Shaping a minibinder against an actinomycete CoA pyrophosphatase

The target, a CoA pyrophosphatase from Actinomycetes: MMHAEGALADLRALVARYGTPDPALPPRPGGEVPDRLPDDGRGWDFGVDPGPGGETPAESAVLVLFGALDRRPSHFHAEAVPEDLDLLLTQRALHLRKHPGQVAFPGGRKDPEDRDHVATALREAQEETGLDPQGVKVLGSLPPAPLTVTNFRVTPVVGWWDRPSDVFVVDEGEASRVFRVPVADLVDPANRVVTSREAVPPVRAGRFRGPGFLVSDTLVWGFTAIVIDRILELLGWAQDWDRGRVVDITGWDASLPVPPLGG

The starting binder, 88 residues long: SSGLSEEEQEEAYKEMLAKAYAVRAKGLPPEEQRKKLEEVLRKYFKKVGVSDKVIEELIEDFRDFYDDAFIKPKPKFHISNQVMLILM

The predicted pose of the binder on its target:
């Protein structure tokens, strides 16, 4: 059983080893890739956009915020898994025509007024959830995920919720909920699935397969799930789970019931 | 489906990236760059066997993403999981 102090130490070690622990410094530039992730770096590898050079990237940031406030216990317990720790996520409004109910970290595009990527992550989180940025201790950033066809990148900013504040859906036209997911539920093998869908390039081998999390009465998949999966693995919090548990999400969105496990 | 082998799909992907980088190297205004990248992506999707209907859906999602990332002054920024899978 891990207490909040041990979890904070792990998060600091994550940022120190793979990222930039000083929030005043910019994210690591391209070409300074940390050690390879355990799953061969597919999906998100902190790599460099190998584009033509001399371009100014379009910047965005997401807030990966851990807090010890939800007080909703998880049924899952293991020695290396933090108890009473949660992660802040948002869910896109279910009535929207495009991509209803997709789950994401709070975040968005850097504005000219943002001093840095940390400011972007905190401003977007406040705008989306109403959280008080002064209650967040920023531990640093992880290397940006480049979007290869374009010169766009997403920087994960890791935070610790020192002084938690109320969170809520600020704009119900854009989000259906703001919620805190117990980390123990994310690592629980019973909640881990492989998502599978009809091949959509650049996904190779005919079908996309990626991590999925059956949590909070929904399915977290895609980019958000890739980031969570990577972070849990690098923290050493990940547990063994059955990769034969597959959910086919072809044609699915969160306005529909989660598809059954395939076989 | 395209009928391409896994190796041929990988080669098509690398060719698409090279064409996208060549477009970016031209230093075009964002709207023009977007249009040319759309053309690169359409050719790639067709080559790898994506149906015309799905191609136009993917291009619409790419266009929305590109406009939010590079053109609109104050976007309600959202990257669909489909766009992320294409671009990562």
């Amino acid at each position: 059983m891990m207490h909040a102090e041990g979890a904070l130490a792990d998060l600091r070690a994550l940022v120190a080893r793979y990222g930039t622990p000083d929030p005043a410094l910019p994210p690591r530039p391209g070409g300074e890739v940390p050690d390879r992730l355990p799953d061969d770096g597919r999906g998100w590898d902190f790599g460099v956009d190998p584009g033509p050079g001399g371009e100014t990237p379009a910047e965005s940031a997401v807030l990966v915020l851990f807090g010890a406030l939800d007080r909703r216990p998880s049924h899952f317990h293991a020695e290396a898994v933090p108890e009473d720790l949660d992660l802040l996520l948002t869910q896109r409004a279910l009535h929207l025509r495009k991509h209803p109910g997709q789950v994401a970290f709070p975040g968005g595009r850097k504005d000219p007024e943002d001093r840095d990527h940390v400011a972007t992550a905190l401003r977007e989180a406040q705008e989306e959830t109403g959280l008080d940025p002064q209650g967040v201790k920023v531990l640093g950033s992880l290397p940006p995920a480049p979007l290869t066809v374009t010169n766009f990148r997403v920087t994960p900013v890791v935070g610790w919720w020192d002084r938690p504040s109320d969170v809520f859906v600020v704009d119900e036209g854009e989000a259906s909920r703001v919620f805190r997911v117990p980390v123990a539920d994310l690592v629980d093998p019973a909640n881990r699935v492989v998502t599978s869908r009809e091949a959509v390039p650049p996904v190779r081998a005919g079908r996309f397969r990626g991590p999925g999390f059956l949590v909070s009465d929904t399915l977290v998949w895609g980019f958000t799930a890739i980031v969570i999966d990577r972070i849990l693995e690098l923290l050493g919090w990940a547990q063994d789970w059955d990769r034969g548990r597959v959910v086919d999400i072809t044609g699915w969105d969160a306005s529909l019931p989660v598809p059954p496990l395939g076989g | 489906s395209s009928g391409l082998s896994e190796e041929e799909q990988e080669e098509a992907y690398k060719e698409m990236l090279a064409k996208a980088y060549a477009v970016r190297a031209k230093g075009l205004p964002p709207e023009e760059q977007r249009k040319k990248l759309e053309e690169v992506l359409r050719k790639y999707f067709k080559k790898v066997g994506v149906s015309d209907k799905v191609i136009e859906e993917l291009i619409e999602d790419f266009r929305d993403f590109y406009d939010d990332a590079f053109i609109k002054p104050k976007p309600k920024f959202h990257i669909s999981n489909q766009v992320m899978l294409i671009l990562m």

The site centres on a target loop running from A145 to N151, with F152 just beyond it. Around it lie P52 and E55, a polar patch including R92, H99, Q102 and R109, and a region spanning R197 to I226. The binder approaches with four helices and a long loop between the last two.

All structures and binding outcomes here are computer predictions, not measurements. Each trial applies a pair of edits to the working design, the best binder so far.

1. With R24E and I86A, predicted affinity falls below that of the starting design. In the binder's first helix, R24 forms salt bridges with target D49 and E55 and a hydrogen bond to the backbone of T148. Glutamate gives these up and puts a negative charge beside E55. Position 86, in the last helix, has little contact before or after, so the charge reversal is the likelier cause.

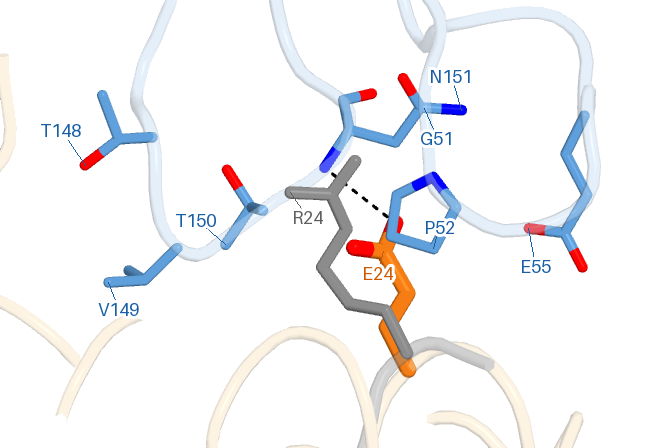
R24E near target P52, E55 and T150, with the old side chain gray, the new one orange and target residues blue. Only one of the repeated predictions is pictured each time, with dashes for its possible hydrogen bonds; the text goes by what most predictions agree on, which may be fewer bonds.

2. Q9L and L85P improve predicted engagement with the target. Position 9, in the first helix, only grazes the target with either side chain. In the last helix, L85 merely brushes target W221, whereas proline nestles against G222 and I226. Binder F45 and V48 also gain contact with target F208. Proline often disrupts helices, but its compact ring seems to suit this spot, although the edits are not tested separately. Both enter the working design.

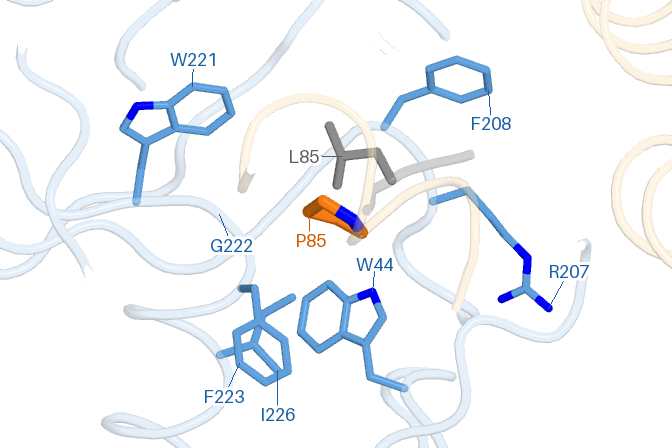
L85P among target W44, W221, G222, F223 and I226.

3. Put L41D and F45S into the binder, and predicted affinity drops sharply. In the second helix, L41 rests on target V149 and F45 on target F208. Both contacts vanish as the binder shifts, leaving aspartate and serine near target P201. Small polar groups are probably poor partners for those hydrophobic side chains, and a new salt bridge from binder E10 to target R204 does not rescue the design.

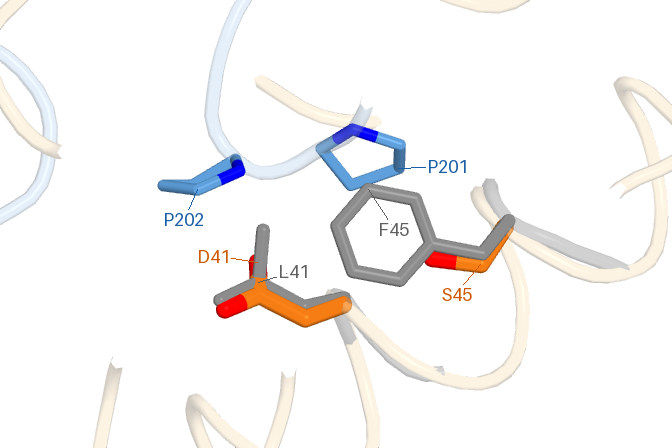
L41D and F45S near target P201 and P202, with the old binder laid onto the new pose.

4. H78F and I86L make the binder a stronger predicted partner than the working design. In the long loop, H78 by now only skims target R92, while phenylalanine lies against R92, H99 and Q102. A flat, nonpolar ring can pack well along such side chains despite their polar ends. Leucine at 86 keeps the contact that isoleucine has picked up with target F208 and adds R207. Either edit could account for the gain, and both are carried forward.

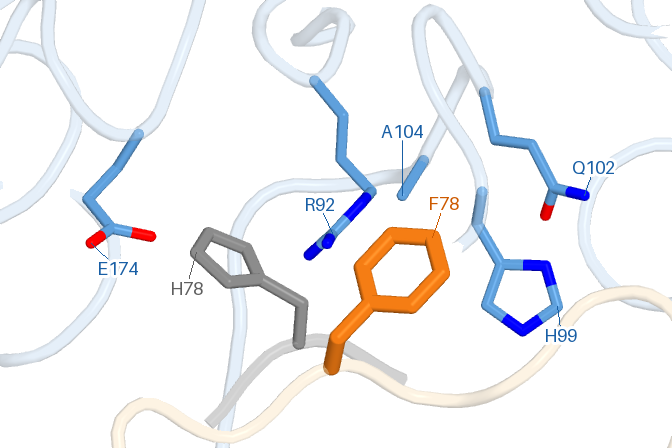
H78F beside target R92, H99 and Q102.

5. When F70I and N81F are applied, binding is expected to weaken greatly. F70, in the third helix, spans target A58, T150, N151 and F152, but isoleucine reaches only F152. N81, just before the last helix, hydrogen-bonds to the target backbone at V103, W221, F223 and T224. Phenylalanine packs on L147 and F223 but has no polar side chain to sustain that network. The binder shifts, and both losses plausibly contribute.

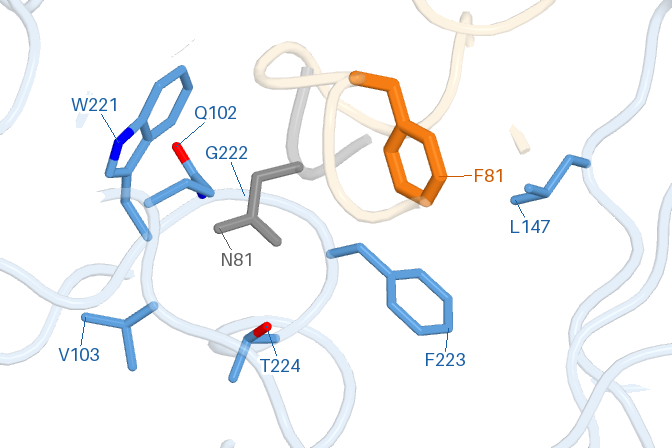
N81F among target V103, L147, W221, F223 and T224.

6. For Y13I and L86M, the verdict is lower predicted affinity. Position 13, in the first helix, still touches target R207, and methionine at 86 still touches R207 and F208. Binder K76 loses target E174 while other contacts appear, so the contacts offer no clear explanation.

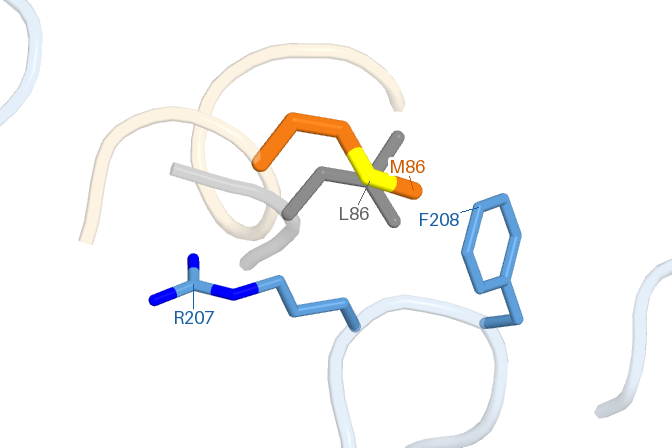
L86M beside target R207 and F208.

7. The effect of F62Y and F78W is reduced engagement in the model. Tyrosine at 62, in the third helix, meets target T150 just as phenylalanine does. Tryptophan at 78 keeps target R92 and reaches A104, but lets go of H99 and Q102. Binder P85 also loses target W44. The larger ring may fit this patch less well, though the added hydroxyl at 62 could matter too.

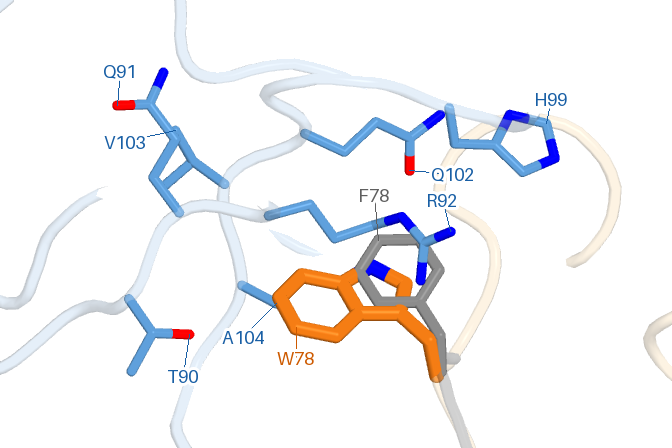
F78W near target R92, H99, Q102 and A104.

8. Introduce F45L and F62A, and predicted affinity falls a long way. Leucine at 45 loses target F208 and only brushes P201 and V203, while alanine at 62 no longer holds T150. Both replacements are hydrophobic, so size and shape seem to count as well. As with serine in trial 3, replacing F45 accompanies a large decline, though neither trial isolates it.

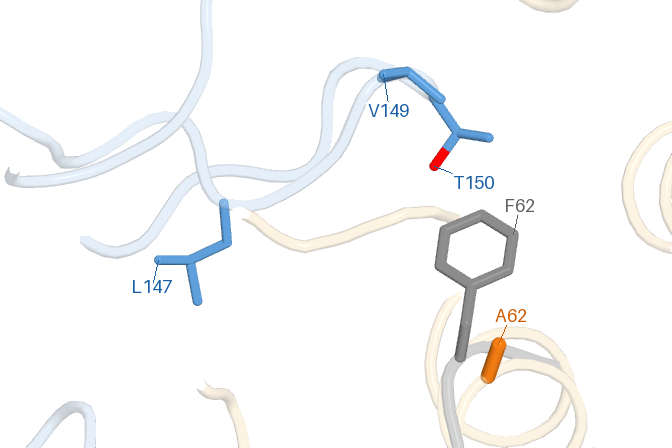
F62A near target L147, V149 and T150.

9. K74Y and K76M leave a binder that is expected to bind less tightly. Both sit in the long loop. Position 74 stays at the fringe of target R109, and methionine at 76 keeps E174 and adds E128. Removing positive charge near these glutamates may be costly, although no salt bridge is seen there. Binder R24 and A25 also slip off target P52.

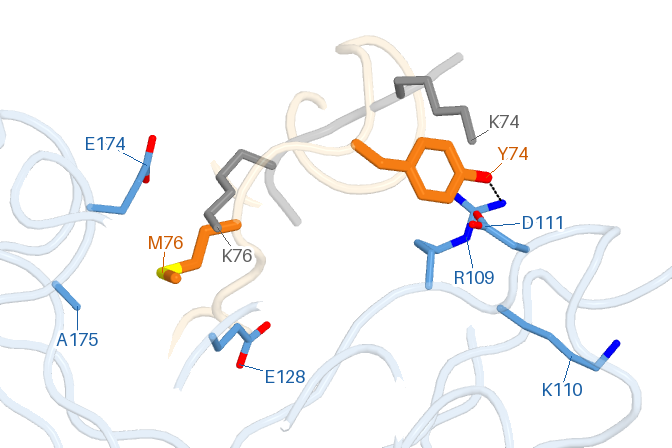
K74Y and K76M near target R109, E128 and E174.

10. Applying Y66T and L87D should weaken binding severely. In the working design, Y66 in the third helix leans on target T150. L87, in the last helix, packs against target L147 and V149 while its backbone bonds to that of T148. The variant has no reliably predicted placement, so its contacts cannot be read. A charge against this hydrophobic loop is a plausible problem, as is losing the ring at 66.

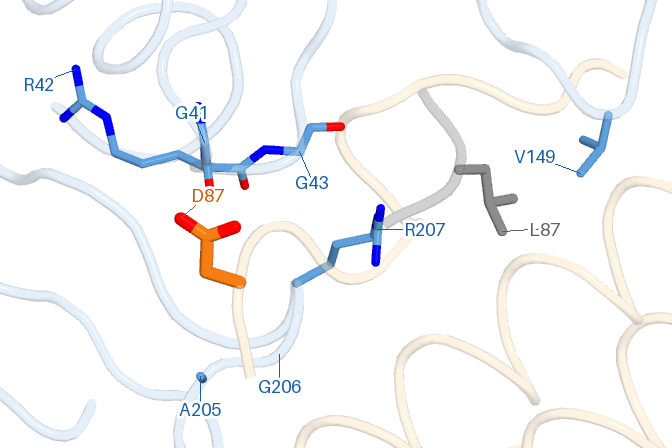
L87D near target V149 and R207, with the variant laid onto the earlier design's pose.

11. E6L and A20V, both in the first helix, lower the predicted affinity. Position 6 goes from grazing target A205 to no steady contact. Valine at 20 still meets target V149, but the binder shifts: M16 leaves V149, and R24 loses target P52 and its hydrogen bond to T150. The branched side chain may be too bulky for a close approach.

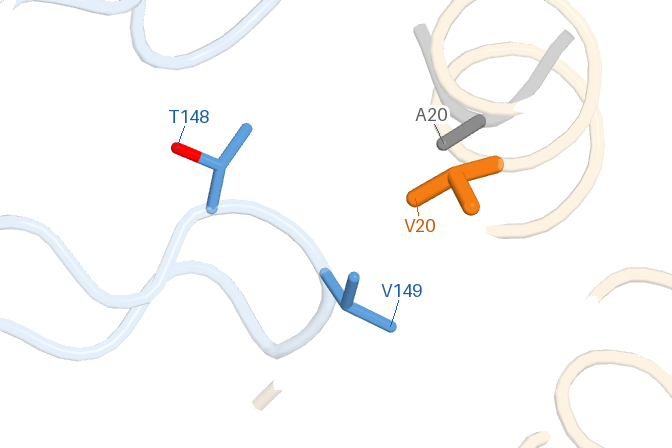
A20V beside target T148 and V149.

12. With R24A and L86F, modelled engagement is much reduced. Alanine at 24 keeps target P52 but loses the salt bridge to E55 and the hydrogen bonds to the T148 and T150 backbone. Phenylalanine at 86 trades packing on target R207 and F208 for a backbone bond to R207. Read alongside trial 1, this suggests that arginine's reach and positive charge are useful, though position 86 changes both times.

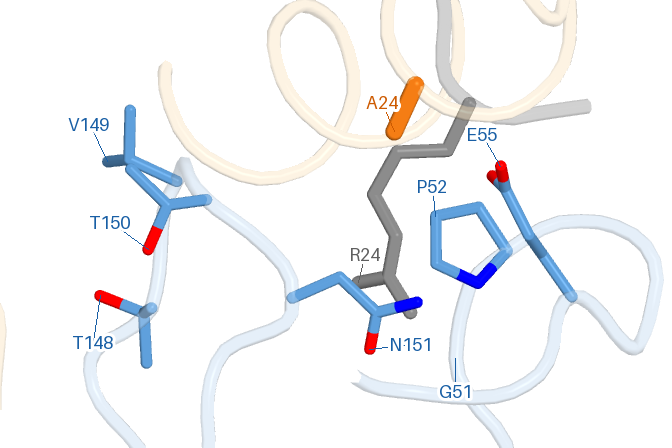
R24A near target P52, E55, T148 and T150.

13. When you add Y66W and L86M, predicted affinity declines. Tryptophan remains on target T150, and methionine on R207 and F208. Elsewhere, the backbones of binder D68, K72 and P73 lose their hydrogen bonds to target R109, perhaps because the larger ring nudges the third helix and the loop after it. L86M also appears in the decline of trial 6, so it may share responsibility.

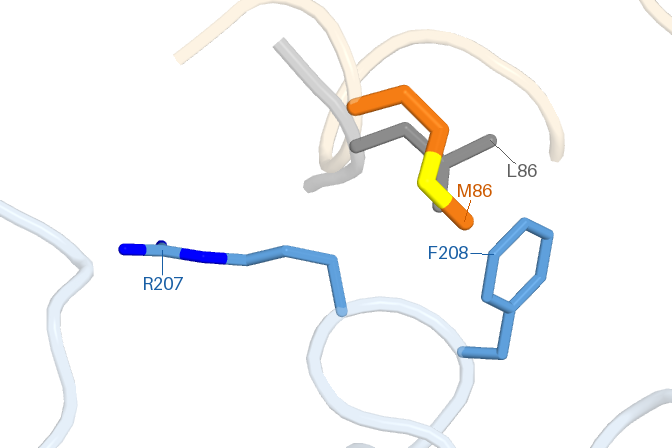
L86M against target R207 and F208.

14. D68W and L87W are predicted to loosen the binder's hold. Tryptophan at 68, in the third helix, keeps its backbone bond to target R109 and packs on G108, R109 and F152. Binder F77 loses exactly those partners, so one ring appears to displace another. Tryptophan at 87 retains target T148 and V149 but loses L147. As with aspartate in trial 10, leucine's replacement may simply suit this surface less well.

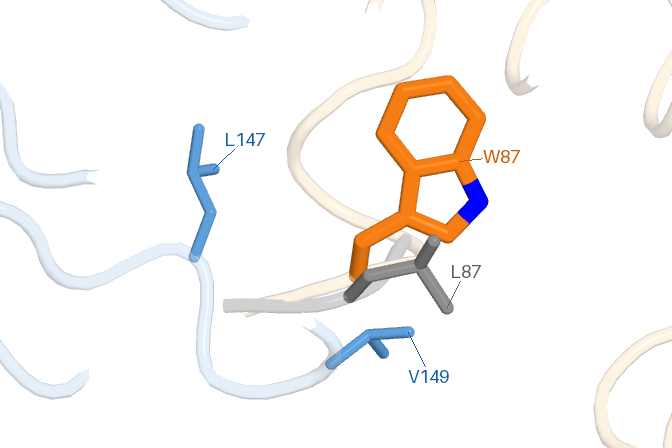
L87W beside target L147 and V149.

15. With A20V and N81F in place, binding should weaken. Valine stays on target V149, but the binder shifts and M16 again leaves that residue, as in trial 11. Phenylalanine at 81 only brushes target F223, and the asparagine's hydrogen bonds are gone, as in trial 5. The repeated losses suggest that both edits are unhelpful, though neither is tried alone.

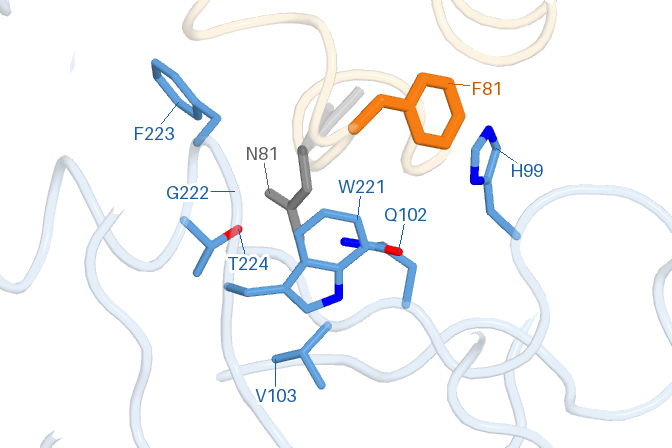
N81F near target V103, W221, F223 and T224.

The best design overall comes from trial 4 and carries Q9L, H78F, L85P and I86L. It is predicted to bind far better than the start, with a confidently modelled interface.

Its sequence: SSGLSEEELEEAYKEMLAKAYAVRAKGLPPEEQRKKLEEVLRKYFKKVGVSDKVIEELIEDFRDFYDDAFIKPKPKFFISNQVMPLLM

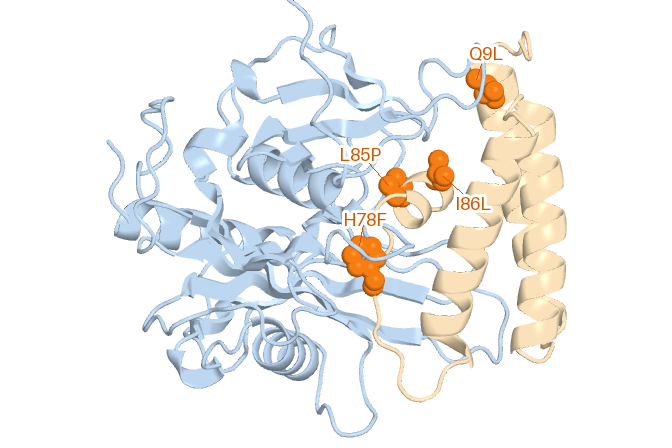
The final complex, with the target pale blue, the binder pale orange and side chains that differ from the start as orange spheres.

So what does this target want? Because the edits come in pairs, preferences at single positions remain inferences. The predictions favor hydrophobic cover for the target's L147 to F152 stretch: a small alanine at binder position 20, leucine at 87, and the aromatic F62, Y66 and F70. They also favor two polar anchors, arginine at 24 to reach target E55 and the nearby backbone, and asparagine at 81 to bond with the backbone around target F223.

Around these, the favored binder has phenylalanine at 45 and leucine at 86 against target F208, proline at 85 against G222 and I226, and phenylalanine at 78 across R92, H99 and Q102. The predictions argue against acidic residues at binder positions 24, 41 and 87, against shrinking the aromatic contacts, and against disturbing the backbone bonds to target R109. Extra bulk is no shortcut either: every variant that introduces a tryptophan is predicted to bind less well.